User: A lone methionine sits among the aromatic side chains of the binding site on my target, a nuclear transport factor 2 family protein from Gammaproteobacteria.

Target: MKLDPTVTPYNSLNPQYQQESAMNPPTGLEYLLELESIKSLKHRYIRCMTLSLWDELESLLTEDAYSAYSDGKYVFEGRAALMDFLRNQHGGEVPTSLGYWQVGMPEITLDSHSSARGLWGMYHYYLDKQNDQQLEMFCYYEDEYRKEDGTWRISRTGYQRVMEQSLERNGSFTLNVG

Starting minibinder, 66 residues: GKLTPSQQRFLEYVFARGTDALDLEDPGADLYIYFPIKNFLQNVLEKLDPEEDAEKVRRTREILAN

Model: Every structure and binding change here is a computational prediction rather than an experimental observation. Each step edits the binder, starting from the best design so far.

User: What happens with Arg17Met and Tyr32Leu together?

Model: Arg17, in the first helix, only grazes target Val75, while Tyr32, in the second, rests against target His124, Tyr126 and Met137. The pair is predicted to improve binding and is carried forward. Leu32 keeps the same partners, and Met17 meets target Tyr74. Both seem suited to nonpolar surfaces, but neither can be credited alone.

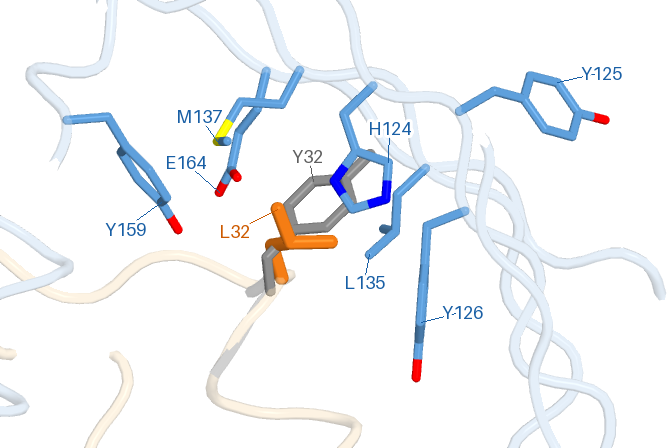
Tyr32Leu, with the old side chain gray, the new one orange and target residues blue, including His124, Tyr126 and Met137. The close-ups each come from a single predicted structure, whose polar contacts are dashed; a bond that most other predictions lack is treated as absent in the text.

User: And Tyr13Ile with Gly28His?

Model: Tyr13, in the first helix, hydrogen-bonds to the backbone of target Val75 and lies against Phe76; loop residue Gly28 brushes target Ser70 and Asp71. This step is a predicted loss. The binder shifts, with Ile13 against target Asp84 and Phe85 and His28 hardly reaching Glu164. Losing the tyrosine's hydrogen bond may contribute, though the histidine could too.

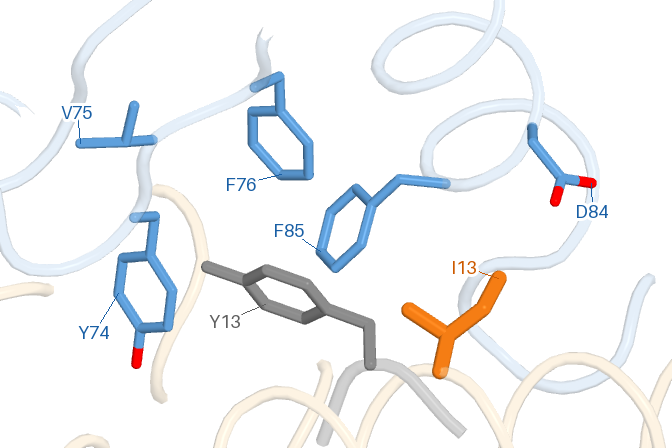
Tyr13Ile beside target Val75, Phe76, Asp84 and Phe85.

User: How about Arg9Lys plus Asp30Tyr?

Model: Arg9, in the first helix, forms a salt bridge with target Asp84, and Asp30, in the loop, hydrogen-bonds to target Ser70 and Tyr159. Together the edits are predicted to diminish binding sharply. Lys9 scarcely reaches Asp84, and Tyr30 merely leans on Ser70. Polar links disappear at both positions, so either edit could be responsible.

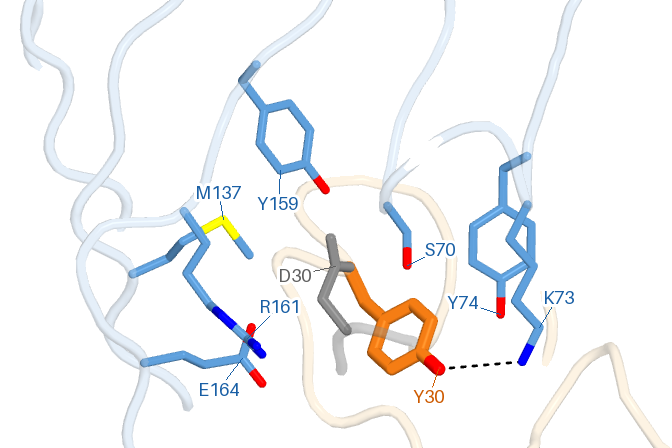
Asp30Tyr near target Ser70, Tyr159 and Arg161.

User: What does Ser6Arg do?

Model: Ser6, early in the first helix, hydrogen-bonds to target Asp84 and Asn88. The predicted loss is large. Arginine reaches instead to the target's Arg87 backbone, Gly91 and Gly92, and the binder moves, loosening its packing against Asp84. The long side chain probably cannot fit where serine does.

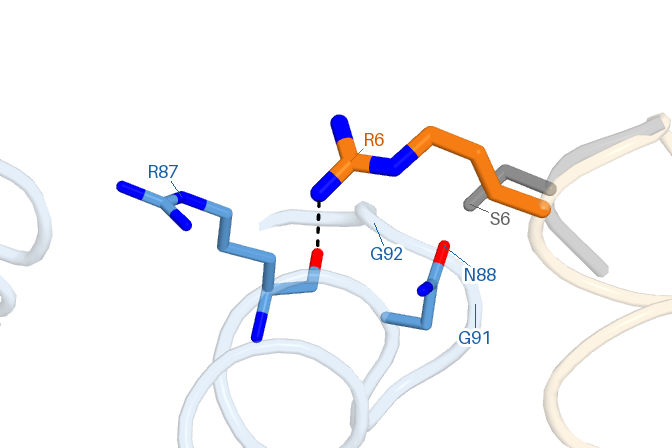
Ser6Arg near target Arg87, Asn88 and Gly91, with the old binder overlaid on the new pose.

User: And Phe10Met?

Model: Phe10, one turn along, nestles against target Phe76, Asp84 and Phe85. Methionine is predicted to impair binding. It retains only Phe85, suggesting that a slim, flexible chain covers this patch less well than a broad ring.

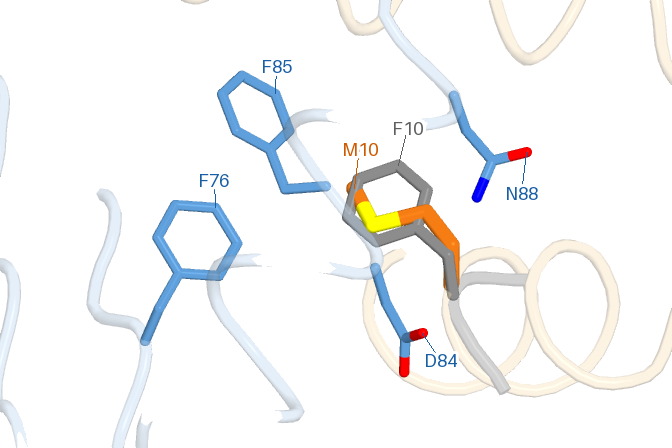
Phe10Met beside target Phe76, Asp84 and Phe85.

User: How does Leu31Val fare?

Model: Leu31 begins the second helix, touching target Leu135 and Glu164 and hydrogen-bonding to the latter through its backbone. The edit is predicted to be very damaging. Valine keeps Leu135 but loses Glu164, and the binder's loop gives up backbone bonds to target Lys73. Branching close to the backbone may seat this helix poorly.

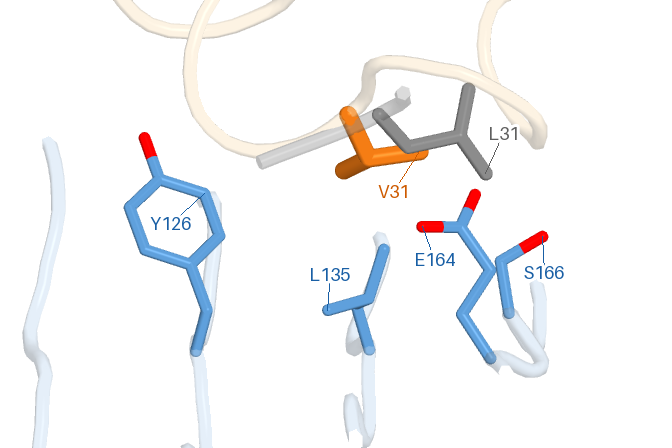
Leu31Val near target Leu135 and Glu164.

User: What about Asn39Ser?

Model: Asn39, farther along that helix, hydrogen-bonds to Thr96 and Gln130 in the target's loops. Serine brings a large predicted loss. No reliable placement emerges for this variant, so its contacts are unknown; serine may be too short to link those loops.

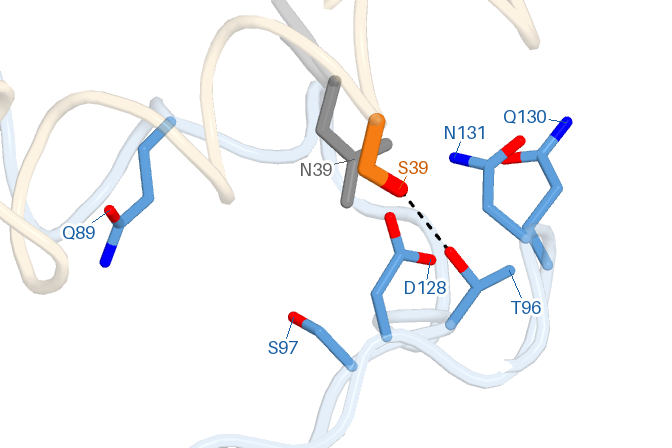
Asn39Ser with target Thr96, Asp128 and Gln130.

User: And Asn39Gln?

Model: This replaces the same asparagine between target Thr96 and Gln130, and it too is predicted to impair binding severely. Glutamine bonds to target His90 and Gln130, abandoning Thr96 as the binder shifts. Taken with serine, this suggests that the position needs an amide at just asparagine's reach.

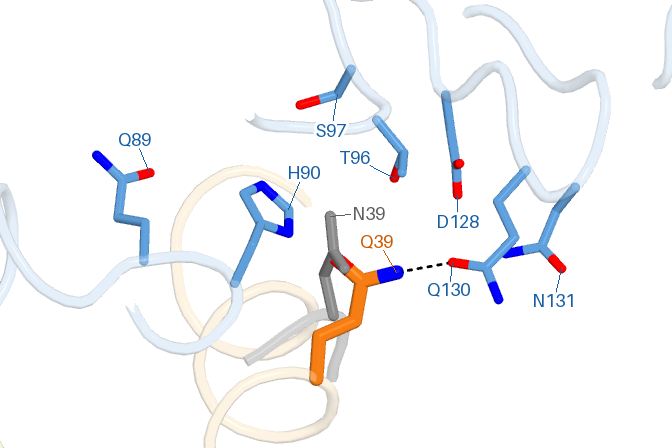
Asn39Gln with target His90, Thr96 and Gln130.

User: What follows from Leu32Gly?

Model: Leu32 covers His124, Tyr126 and Met137 on the target's strands. Glycine is predicted to diminish binding greatly. The binder cannot be positioned with confidence, but removing the side chain probably leaves a hydrophobic gap, and glycine may also destabilize the helix.

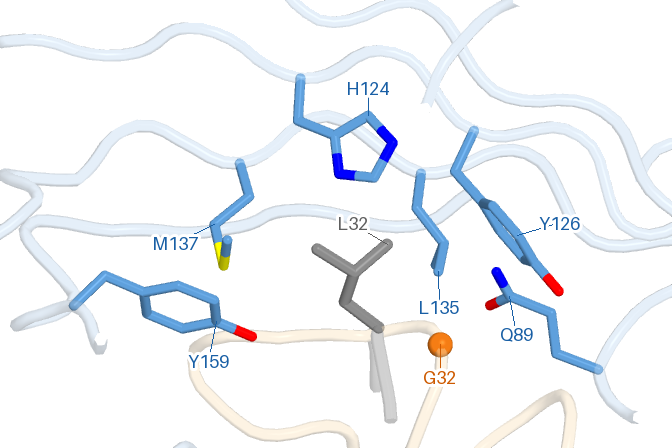
Leu32Gly overlaid on the earlier design's pose, near target His124, Tyr126 and Met137.

User: How about Asp30Glu?

Model: Asp30 bonds to target Ser70 and Tyr159, close to the negative Glu164. Lengthening it gives a predicted loss. Glutamate keeps the Tyr159 bond and touches target Tyr74, but loses the Ser70 bond while staying near Glu164. The second helix also sheds contacts with target Gln130 and Asn131. As tyrosine also hints, this spot may suit a compact side chain.

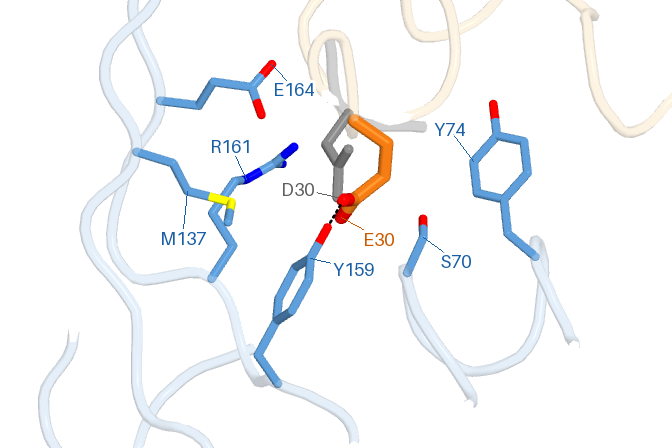
Asp30Glu beside target Ser70, Tyr74, Tyr159 and Glu164.

User: And Leu31Ile?

Model: Leu31 again starts against target Leu135 and Glu164. Its isomer is predicted to be highly damaging. There is no trustworthy arrangement to explain why, but isoleucine shares valine's early branch, so shape seems to matter beyond hydrophobicity.

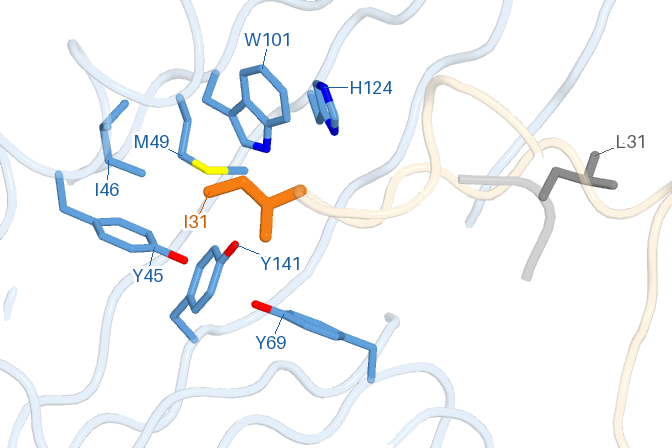
Leu31Ile overlaid on the earlier design's pose, with target Tyr45, Tyr69, Trp101 and His124.

User: What does Ala29Gln do?

Model: Ala29, in the loop, bonds to target Arg161 through its backbone alone. Glutamine is predicted to boost binding, and joins Met17 and Leu32 in the best design so far. It preserves that bond, lies against target Tyr74 and hydrogen-bonds to Lys73 and Tyr74. A longer polar side chain apparently reaches partners that alanine cannot.

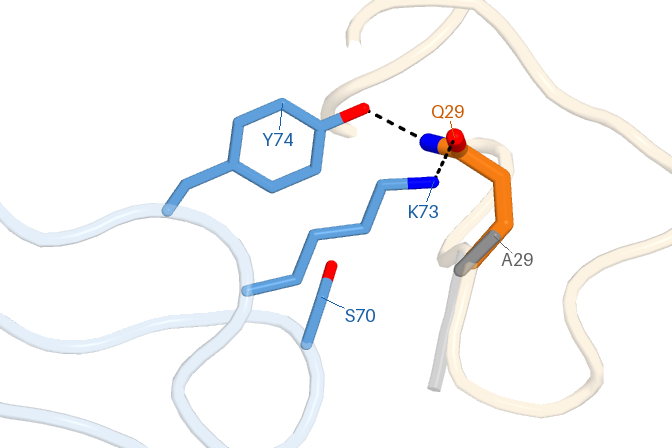
Ala29Gln beside target Ser70, Lys73 and Tyr74.

User: Then what about Gln29Glu?

Model: Gln29 engages target Lys73, Tyr74 and Arg161. Swapping its amide for an acid produces a large predicted loss. The binder shifts, those contacts vanish, and Glu29 ends up near target Glu164. Another negative charge may be unwelcome in this already acidic loop.

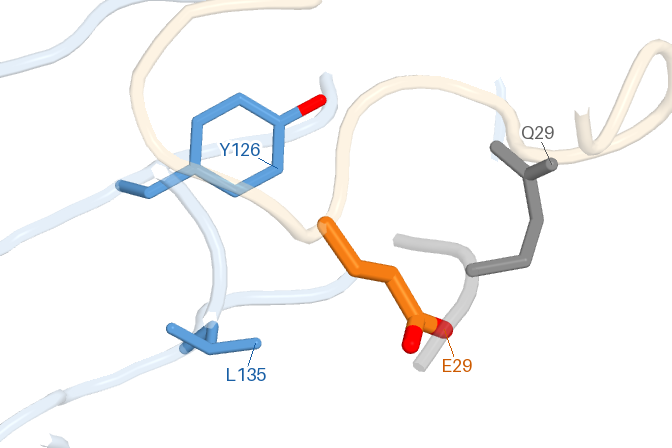
Gln29Glu with target Tyr126 and Leu135, the old binder overlaid on the new pose.

User: How does Pro36Ala fare?

Model: Pro36, within the second helix, presses against target Phe85, Gln89 and Tyr126. Alanine is predicted to be advantageous and is kept. It only skims Gln89 and Tyr126, but binder Leu32 gains a backbone bond to target Glu164, and binder Asn39 bonds to the backbone of target Thr96, although Gln29 loses its bond to target Lys73. Removing proline may let the helix settle better, outweighing the lost packing.

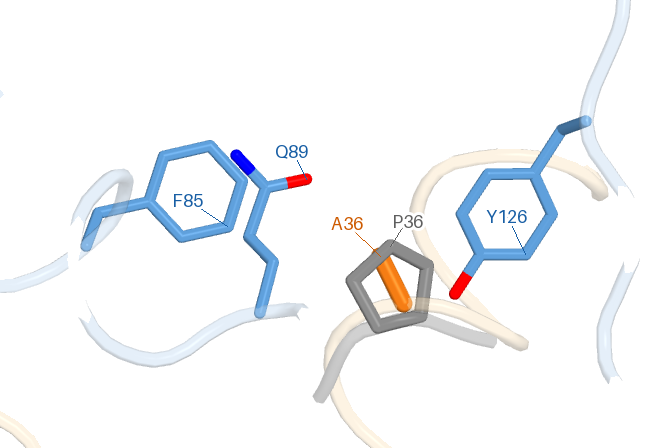
Pro36Ala near target Phe85, Gln89 and Tyr126.

User: And Ser6Asp with Ile33Trp?

Model: Ser6 bonds to target Asp84 and Asn88, while Ile33, in the second helix, touches target Tyr69 and Tyr74. The combination is predicted to impair binding heavily. Trp33 adds contacts with target Phe76, Phe85 and Tyr159, but Asp6 loses serine's bonds and faces the like-charged Asp84. Repulsion, crowding by tryptophan or both could be at work.

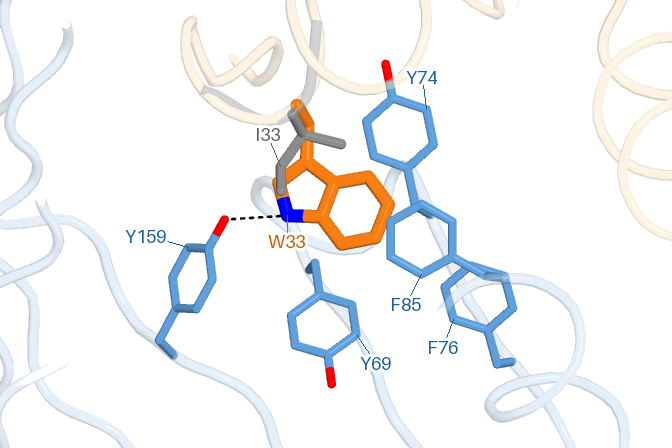
Ile33Trp among target Tyr69, Tyr74, Phe76, Phe85 and Tyr159.

User: What about Gln29Ile?

Model: In the best design so far, Gln29 rests on target Lys73 and hydrogen-bonds to Tyr74. Isoleucine is predicted to diminish binding. It touches both and makes a backbone bond to target Arg161, but its side chain cannot hydrogen-bond, and binder Asn39 loses its bonds to target Gln130. A neutral, polar side chain seems the best fit.

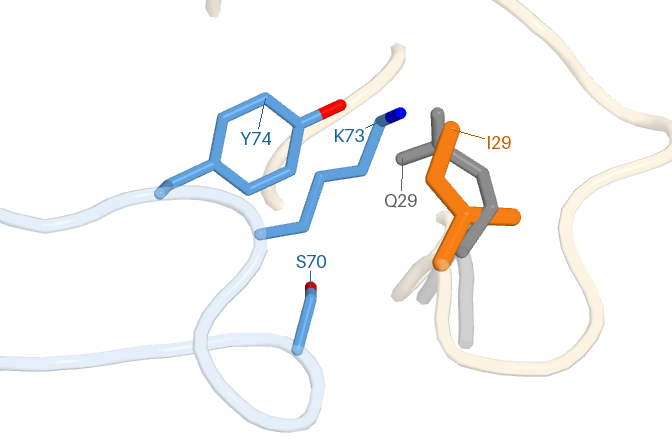
Gln29Ile beside target Ser70, Lys73 and Tyr74.

User: Which design comes out best overall?

Model: The one carrying Arg17Met, Ala29Gln, Tyr32Leu and Pro36Ala, a large predicted gain over the start, with a confidently modelled interface.

Its sequence: GKLTPSQQRFLEYVFAMGTDALDLEDPGQDLLIYFAIKNFLQNVLEKLDPEEDAEKVRRTREILAN

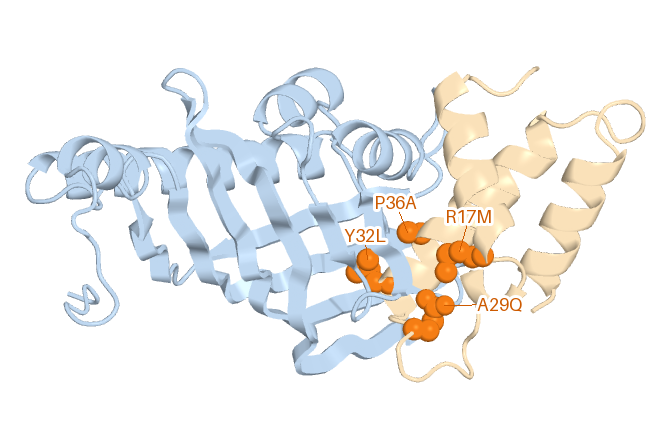
The whole final complex, with the target pale blue, the binder pale orange and side chains that differ from the start as orange spheres.

User: So what does this target want from a binder?

Model: In the first helix, the predictions favor small, polar Ser6 and positive Arg9 facing target Asp84, with aromatic Phe10 and Tyr13 around target Phe76. In the loop, they favor neutral Gln29 beside target Tyr74 and short Asp30 by target Ser70 and Tyr159. In the second helix, they favor Leu31 against target Glu164, hydrophobic Leu32 over target His124 and Tyr126, helix-friendly Ala36, and Asn39 linking target Thr96 and Gln130. The evidence for Arg9, Tyr13, Met17 and Ile33 is less direct, coming from paired edits.

In the binder, the predictions argue against bulk at positions 6 and 30, early branching at 31, glycine at 32, changing the reach of Asn39, and new acidic side chains near the target's Asp84 or Glu164.